# Nanobody mutants against a DUF5340 domain-containing protein

The target is a DUF5340 domain-containing protein from Acaryochloridaceae.

Target sequence: MGIVPLPSHVHYKVLLQILERQTLPSLNPMSGEYAQAQQVVVSLRKALAHQKNLEDQCHRLERRVEHRWFLNDAPTPEQPN

Starting nanobody, numbered sequentially along the chain: QVQLVESGGGLVQAGGSLRLSCAASGYTSSIYYMGWYRQAPGKERELVAGISLGVGIIYYADSVKGRFTISRDNAKNTVYLQMNSLKPEDTAVYYCAADDWDVPSEDYWGQGTQVTVSS

Predicted structure:
């Protein structure tokens, strides 16, 4: 049965931490840029929740989830040895 | 390292109110997000409301805007969900969740509290 590759939860959390702790504090809270950055945060939180639901579905179907750090981290031929 | 305990669920008639609490304990100094999720039988778990603890950004699902209010007691590491104007479709198990910067690979969840809204 094939592997289901998905982004790491850490990638979501790092993006969120940068936005919440660095990006938003650097912006004027009354600005349009601040409002747009808040929308990015909300969208990432929703996306992570959807990915966790997908992972639960994969586990119920007995499919293995593999969290990936890089897009091209699988060019090495698979060798089940 | 972090434990989350929900409380405040129960049975209520439509139009009523409940207040949920989620207390965080353990190594809480690195918690940067707490949120409420819910799951009804046969449905996917959905984000209900969340709060980013650094800058205090609050967000709500469209289905609860204007009816639910999330708040935080910074001194007690506790997050509340005030649920007003409850509807039967709000019936679900409500879960508290938290993100930890120091251990970003871990998802912290409470065990859930049942909310049942009758007609």
């Amino acid at each position: 049965m094939g592997i289901v590759p998905l982004p790491s939860h850490v990638h979501y959390k790092v993006l969120l931490q940068i936005l919440e702790r660095q990006t938003l504090p650097s912006l004027n809270p009354m600005s349009g840029e601040y409002a747009q950055a808040q929308q990015v945060v909300v969208s990432l939180r929703k996306a992570l929740a959807h990915q966790k639901n997908l992972e639960d579905q994969c586990h119920r179907l007995e499919r293995r989830v593999e969290h990936r750090w890089f897009l091209n981290d699988a060019p090495t031929p698979e060798q089940p040895n | 390292q972090v434990q989350l305990v929900e409380s405040g669920g129960g049975l209520v008639q439509a139009g009523g109110s409940l207040r949920l609490s989620c207390a965080a304990s353990g190594y809480t100094s690195s918690i940067y997000y707490m949120g409420w999720y819910r799951q009804a039988p046969g449905k996917e778990r959905e984000l209900v409301a969340g709060i980013s603890l650094g800058v205090g950004i609050i967000y709500y699902a469209d289905s609860v805007k204007g009816r639910f209010t999330i708040s935080r007691d910074n001194a007690k590491n506790t997050v509340y969900l005030q649920m007003n104007s409850l509807k039967p479709e709000d019936t679900a198990v409500y879960y508290c969740a938290a993100d930890d910067w120091d251990v970003p690979s871990e998802d912290y969840w409470g065990q859930g509290t049942q909310v049942t809204v009758s007609s």

All structures and outcomes here come from computational prediction, and none from a binding experiment.

## Tyr33→Phe + Pro104→Phe

For the Tyr33→Phe + Pro104→Phe mutant, the predicted strength of binding grows. In CDR1, Phe33 lies against target Arg45 as the tyrosine does, now without a hydroxyl. In CDR3, Pro104 touches target Val10 and makes a backbone hydrogen bond to target Lys13. Phe104 loses that bond but reaches target Trp69 as well as Val10, a hydrophobic pair suited to an aromatic ring.

The whole nanobody also shifts. Its framework Glu44 meets target Asn53 and Gln57 and forms a salt bridge with target Arg60, while its Asp99 leaves target Lys13 and its Val55 leaves target Pro25. The gain cannot be assigned to either change alone, and both enter the parent sequence.

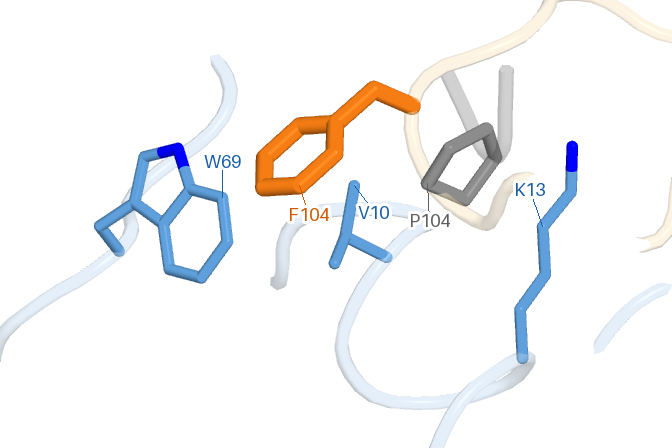
Pro104→Phe is shown with the old side chain in gray, the new one in orange, and target Val10, Lys13 and Trp69 in blue. Dashes in these pictures mark polar contacts in a single prediction; only those that persist from model to model count as bonds in the text.

## Phe104→Ala

Should the binder carry Phe104→Ala, its affinity for the target is expected to hold steady. Alanine gives up the contact with target Trp69 and only grazes target Val10. The ring therefore seems dispensable, which cautions against crediting it with the preceding gain. The parent sequence keeps Phe104.

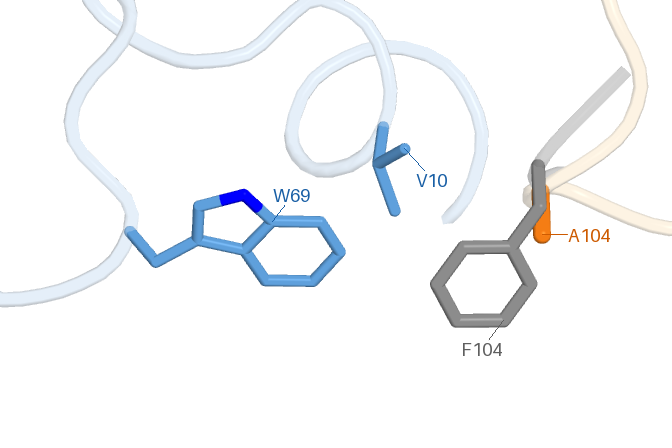
Phe104→Ala is shown beside target Val10 and Trp69.

## Asp99→Tyr

Upon Asp99→Tyr, the modelled complex forms far less readily. In the parent sequence, this CDR3 aspartate makes a salt bridge with target Arg45. Tyrosine removes the negative charge and adds considerable bulk, and either could be responsible. The mutant has no reliable predicted placement on the target, so its contacts cannot be examined, and Asp99 stays.

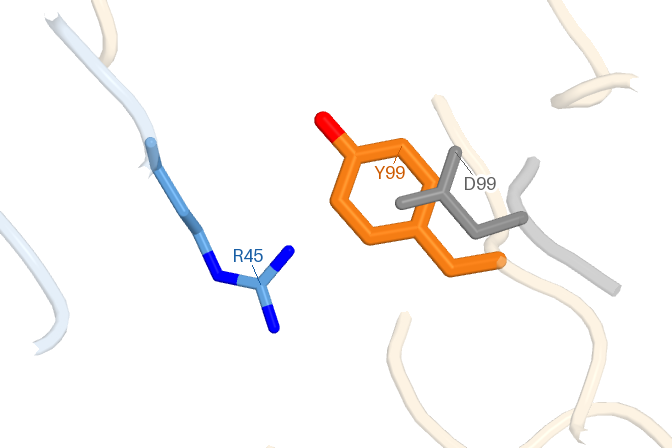
Asp99→Tyr is shown with target Arg45.

## Phe33→Leu

What Phe33→Leu does to predicted binding is weaken it sharply. Phe33 rests against target Arg45, whereas the leucine mutant cannot be positioned with confidence. Leucine is also hydrophobic, but its branched side chain lacks the flat aromatic face that pairs well with arginine, a plausible reason for the loss. The change is discarded.

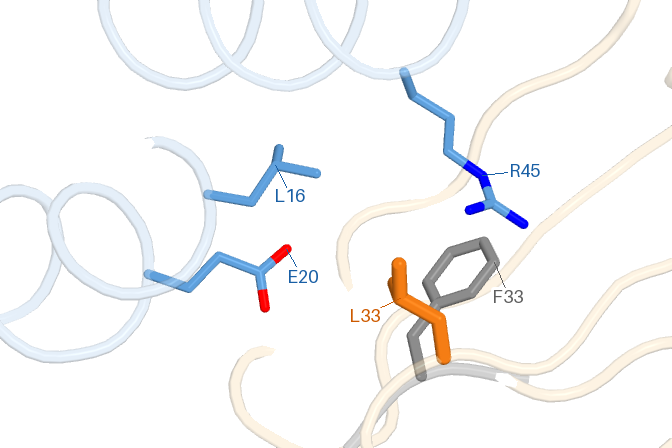
Phe33→Leu is shown among target Leu16, Glu20 and Arg45.

## Tyr32→Leu + Ser105→Arg

Checked in silico, Tyr32→Leu + Ser105→Arg looks like a wash. Tyr32 in CDR1 lies along target Gln17, Glu20 and Arg21 and hydrogen-bonds to Glu20; leucine retains only the Gln17 contact. In CDR3, Arg105 keeps the hydrogen bond that serine makes to target Lys13, as might be expected of a bond made through the backbone. Binder Tyr59 also loses touch with target Val42.

These lost contacts carry no evident cost, although one change could be masking the other. Neither is carried forward.

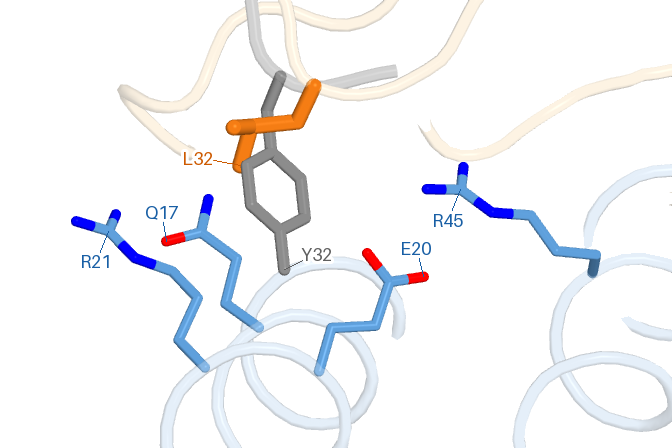
Tyr32→Leu is shown with target Gln17, Glu20, Arg21 and Arg45.

## Val55→Arg

The predicted grip of the Val55→Arg mutant on the target neither tightens nor loosens. Val55 in CDR2 only brushes target Glu20. An arginine could in principle pair with that carboxylate, but here it merely skims target Pro25, and binder Tyr32 parts from target Arg21. A complementary charge nearby evidently does not guarantee a salt bridge. The parent sequence is unchanged.

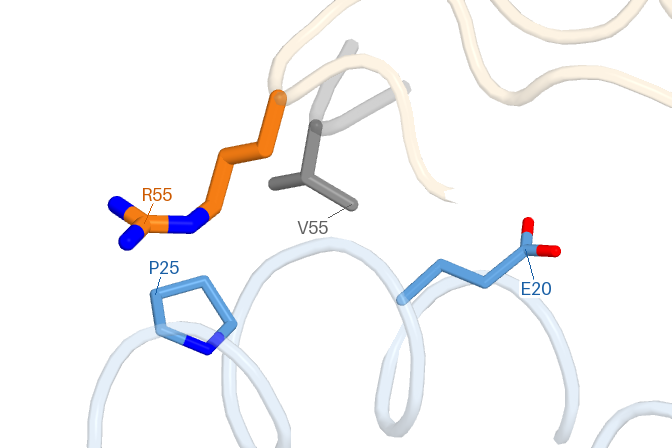
Val55→Arg is shown near target Glu20 and Pro25.

## Trp101→Tyr

For the Trp101→Tyr mutant, the computed strength of binding persists. Both residues at this CDR3 position lie against target Arg21 and make a backbone hydrogen bond to target Gln17, so the smaller ring appears to be an adequate substitute. Elsewhere, binder Tyr32 trades its contact with target Arg21 for a hydrogen bond to target Arg45, and binder Glu44 no longer packs against target Gln57. With no net gain, Trp101 remains.

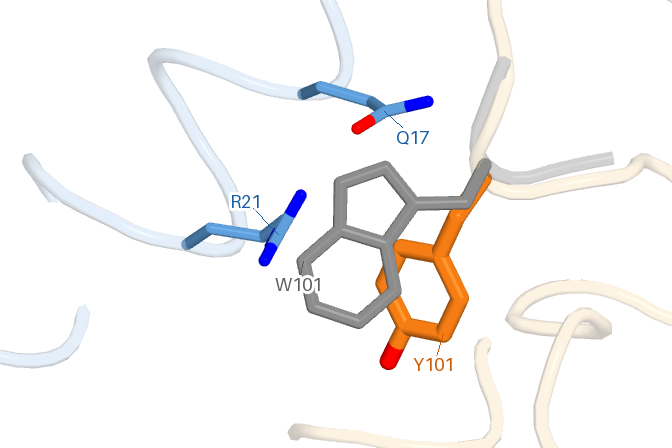
Trp101→Tyr is shown with target Gln17 and Arg21.

## Asp99→Gly

Should the binder carry Asp99→Gly, its affinity for the target is predicted to fall. The salt bridge to target Arg45 is again impossible, and again the modelled arrangement is uncertain. Because glycine adds no bulk, crowding cannot account for both mutants at this position. The missing carboxylate is the likelier common cause, with the size of tyrosine perhaps explaining its heavier penalty. Asp99 is retained.

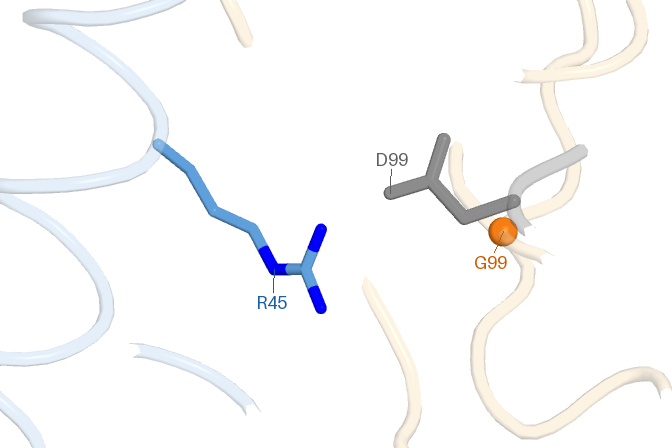
Asp99→Gly is shown with target Arg45.

## Tyr59→Val

Upon Tyr59→Val, the complex is predicted to form far more readily. Tyr59 in CDR2 sits against target Val42 and Arg45. Valine keeps the hydrophobic contact with Val42 and exchanges Arg45 for target Lys46. New contacts appear around it: binder Asp62 forms a salt bridge with target Lys46, binder Val55 settles against target Glu20, and binder Glu44 meets target Asp56 while giving up a hydrogen bond to target Gln57.

These widely spaced gains suggest that the tyrosine holds the nanobody slightly away from the helical surface, and that a compact side chain lets it seat more closely. Val59 joins the parent sequence.

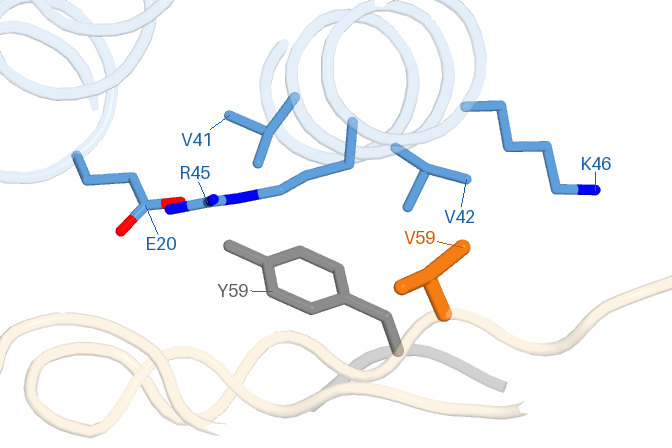
Tyr59→Val is shown among target Glu20, Val41, Val42, Arg45 and Lys46.

## Tyr32→Thr

What Tyr32→Thr does to modelled binding is leave it much as it is. In the current parent sequence, Tyr32 lies along target Gln17, Glu20 and Arg21 and hydrogen-bonds to Glu20 and to the backbone of target Leu16. Threonine makes only glancing contact with Gln17 and Arg21, and binder Ser105 loses its backbone bond to target Lys13.

The contacts do not explain why so much can go at no cost, but the result agrees with the earlier mutant containing Leu32. Tyr32 stays.

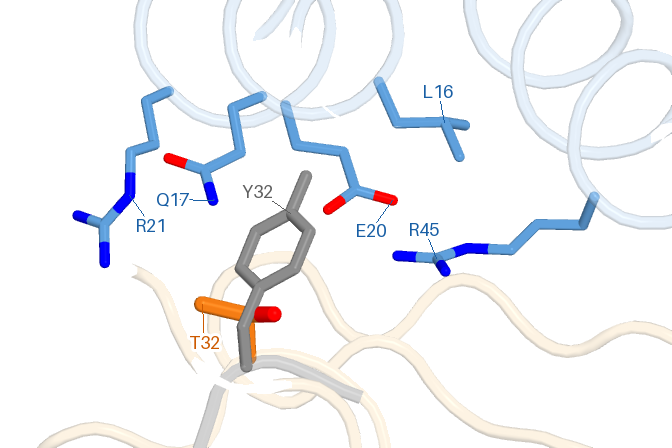
Tyr32→Thr is shown with target Leu16, Gln17, Glu20, Arg21 and Arg45.

## Phe33→Leu

Checked in silico on the parent sequence that now contains Val59, Phe33→Leu looks like a downgrade. The penalty is milder than before, and this time the contacts can be read. Leucine still touches target Arg45, but the salt bridge between that arginine and binder Asp99 disappears. The aromatic ring may thus help hold the arginine where the aspartate can reach it. Phe33 is kept.

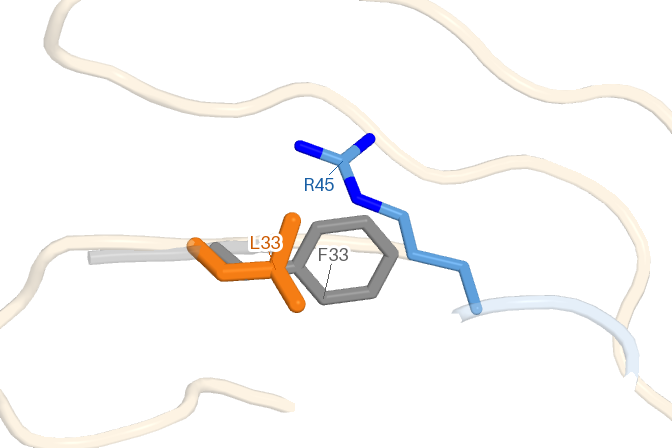
Phe33→Leu is shown against target Arg45.

## Phe104→Asp

The modelled grip of the Phe104→Asp mutant on the target loosens. Aspartate loses target Trp69 and scarcely reaches target Val10, and binder Glu44 draws away from target Asp56. Alanine gives up the same local packing without penalty, albeit in an earlier parent sequence, so the missing ring is an incomplete explanation. More probably, a carboxylate is costly beside this hydrophobic patch. The change is not adopted.

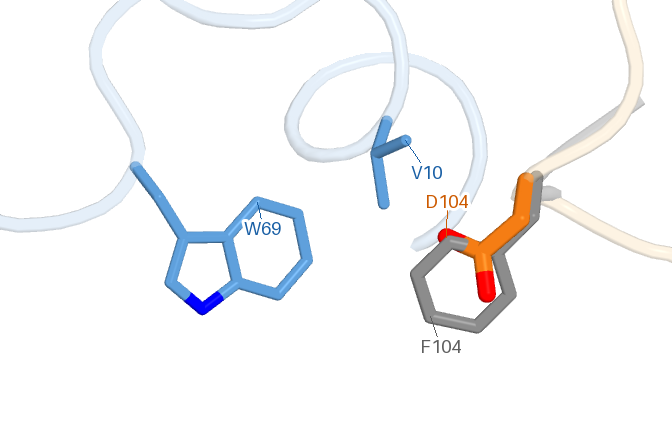
Phe104→Asp is shown beside target Val10 and Trp69.

## Val103→Tyr

For the Val103→Tyr mutant, the predicted strength of binding shrinks. Val103 in CDR3 nestles against target Val10, Lys13 and Val14, on one face of a helix. Tyrosine keeps those neighbours and extends to target Gln17, so the contacts alone do not account for the decline. One possibility is that the surface suits a short, branched side chain and accommodates a large ring only with strain. Val103 remains.

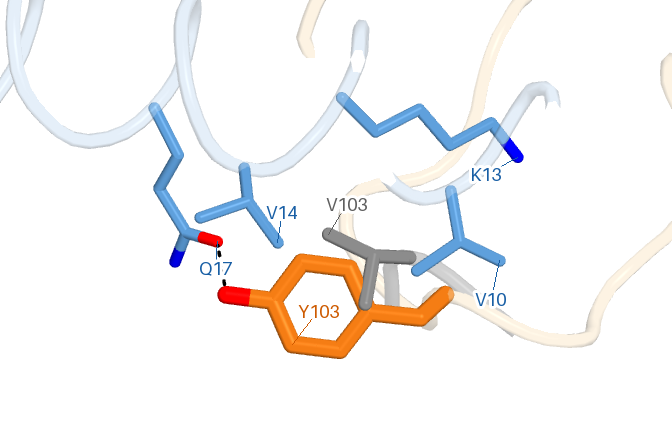
Val103→Tyr is shown with target Val10, Lys13, Val14 and Gln17.

## Tyr32→Phe

Should the binder carry Tyr32→Phe, its computed affinity for the target falls. Without the hydroxyl, the hydrogen bonds to target Glu20 and the Leu16 backbone are gone, and the ring lies against target Lys13, Gln17 and Arg45 instead. Binder Val103 loses target Val14, and binder Glu44 loses target Asp56.

Threonine also forgoes those hydrogen bonds and is tolerated, so their loss is unlikely to be the whole cause. An unanchored ring may instead settle where it disturbs neighbouring interactions. The parent sequence keeps Tyr32.

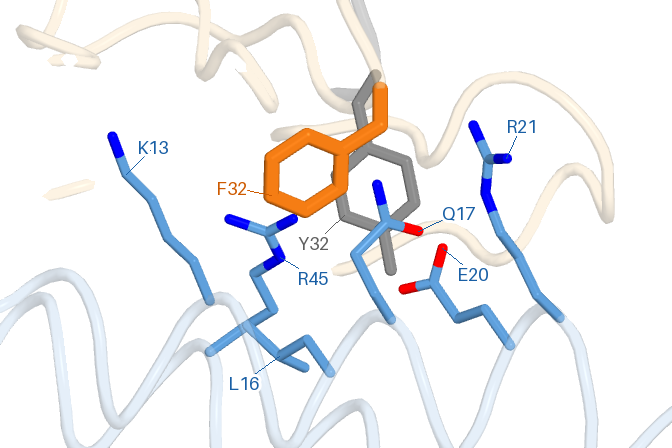
Tyr32→Phe is shown among target Lys13, Leu16, Gln17, Glu20, Arg21 and Arg45.

## Val55→Thr

Upon Val55→Thr, the modelled complex forms more readily. Valine in this parent sequence rests against target Glu20 but has nothing to offer its carboxylate. Threonine has nearly the same shape, preserves the packing and adds a hydrogen bond to Glu20. That bond is the likely source of the gain, supplying a polar partner where the much longer arginine found none. Thr55 enters the parent sequence.

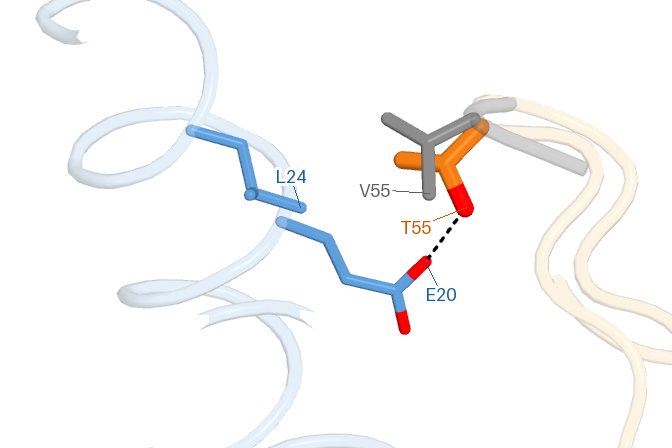
Val55→Thr is shown with target Glu20 and Leu24.

## Thr55→Lys + Val103→Tyr

What Thr55→Lys + Val103→Tyr does to predicted binding is weaken it greatly. Lysine abandons the threonine's packing and hydrogen bond with target Glu20 and lies against target Pro25, much as arginine does. Tyr103 touches target Val10, Lys13 and Val14, as valine does. Binder Tyr32 also loses Glu20 and binder Glu44 loses target Asp56, while new contacts of binder Ile57 with Glu20 and binder Trp101 with target Gln17 do not appear to compensate.

Tyr103 is unfavourable by itself, and the larger loss here suggests an added cost from stripping Glu20 of hydrogen bonds. Lys55 is not tested alone, however, so its share is uncertain. Both changes are dropped.

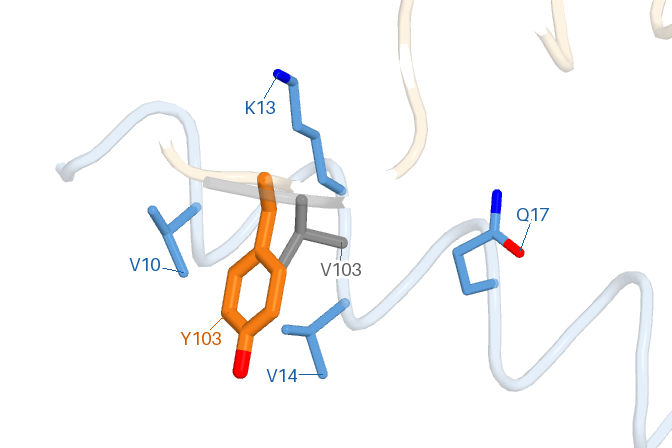
Val103→Tyr is shown beside target Val10, Lys13, Val14 and Gln17.

## Val59→Thr

Checked in silico, Val59→Thr looks like an even exchange. Threonine keeps the contact with target Lys46 and touches target Arg45 in place of Val42, while the backbone of binder Gly42 gains a hydrogen bond to target Arg60. Since valine and threonine are similar in shape, compactness seems to matter more here than strict hydrophobicity. Val59 stays in the parent sequence.

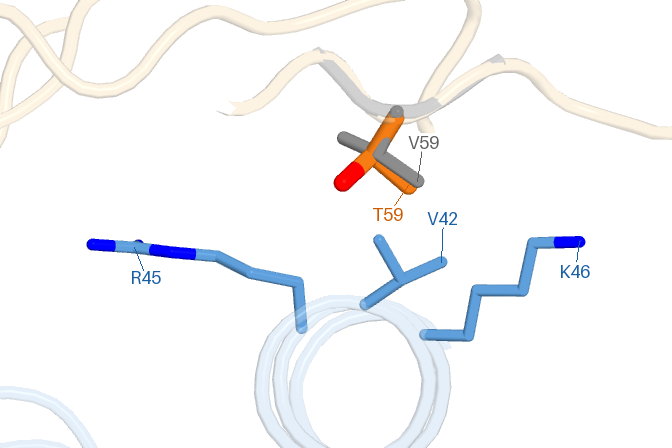
Val59→Thr is shown with target Val42, Arg45 and Lys46.

## Ser52→Tyr

The predicted grip of the Ser52→Tyr mutant on the target loosens markedly. Ser52 in CDR2 hydrogen-bonds to target Glu20. Tyrosine also bears a hydroxyl, but at the far end of a bulky ring that probably cannot fit the same space. This remains an inference, as the prediction yields no trustworthy structure for the complex. Ser52 is retained.

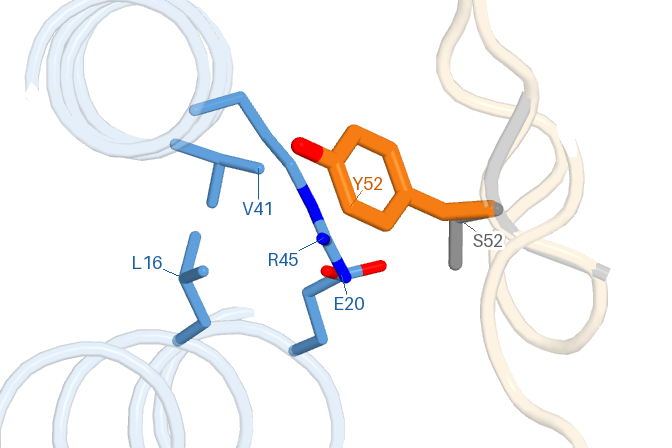
Ser52→Tyr is shown laid onto the parent sequence's pose, with target Leu16, Glu20, Val41 and Arg45.

## Phe33→Trp + Asp99→Tyr

For the Phe33→Trp + Asp99→Tyr mutant, the computed strength of binding shrinks substantially. Trp33 lies against target Arg45 as phenylalanine does, but Tyr99 replaces the salt bridge to that arginine with a hydrogen bond to target Lys52. Binder Tyr32 loses target Glu20, and the nanobody's own framework Arg45 loses its salt bridge with target Asp56.

Asp99→Tyr alone is very damaging in an earlier parent sequence and could explain this result, so the effect of Trp33 remains unknown. Neither change is kept.

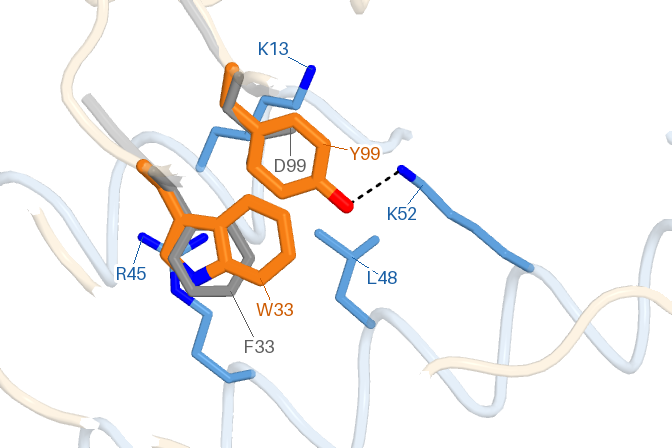
Phe33→Trp + Asp99→Tyr is shown among target Lys13, Arg45, Leu48 and Lys52.

## Tyr33→Phe + Val55→Thr + Tyr59→Val + Pro104→Phe

The best design overall combines these changes. It is predicted to bind far better than the starting nanobody, and its interface is modelled with confidence.

Final sequence: QVQLVESGGGLVQAGGSLRLSCAASGYTSSIYFMGWYRQAPGKERELVAGISLGTGIIVYADSVKGRFTISRDNAKNTVYLQMNSLKPEDTAVYYCAADDWDVFSEDYWGQGTQVTVSS

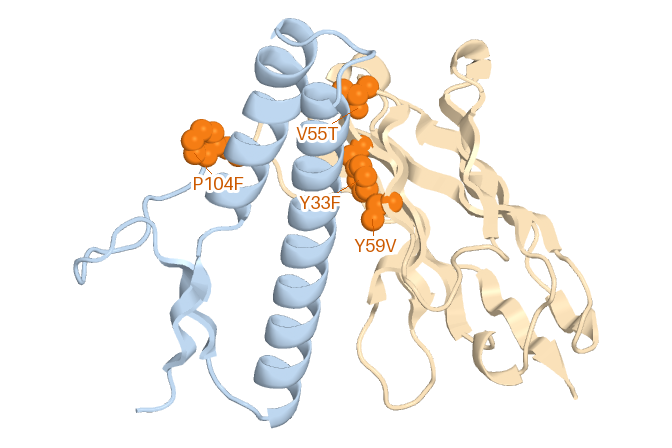
The final complex is shown with the target in pale blue, the binder in pale orange, and the side chains that differ from the start as orange spheres.

The predictions favour a binder that meets target Arg45 with both a carboxylate at position 99 and an aromatic ring at position 33. At target Glu20 they favour small hydroxyl-bearing side chains, Ser52 and Thr55. Position 59, beside target Val42 and Lys46, does best with a compact valine or threonine, and position 103 prefers valine to tyrosine against target Val10, Lys13 and Val14. Further modelled salt bridges join binder Glu44 to target Arg60, binder Arg45 to target Asp56, binder Asp62 to target Lys46, and binder Asp107 to target Lys13 and Lys52, although no mutant tests these directly.

There is more latitude at binder position 101, which accepts tryptophan or tyrosine, at 104, which accepts phenylalanine or alanine, and at 32, which accepts tyrosine or threonine. The predictions argue against removing the charge at 99, placing leucine at 33 or phenylalanine at 32, introducing an acid at 104, or filling 52, 59 or 103 with tyrosine. Long basic side chains at 55 miss target Glu20 and bring no predicted benefit.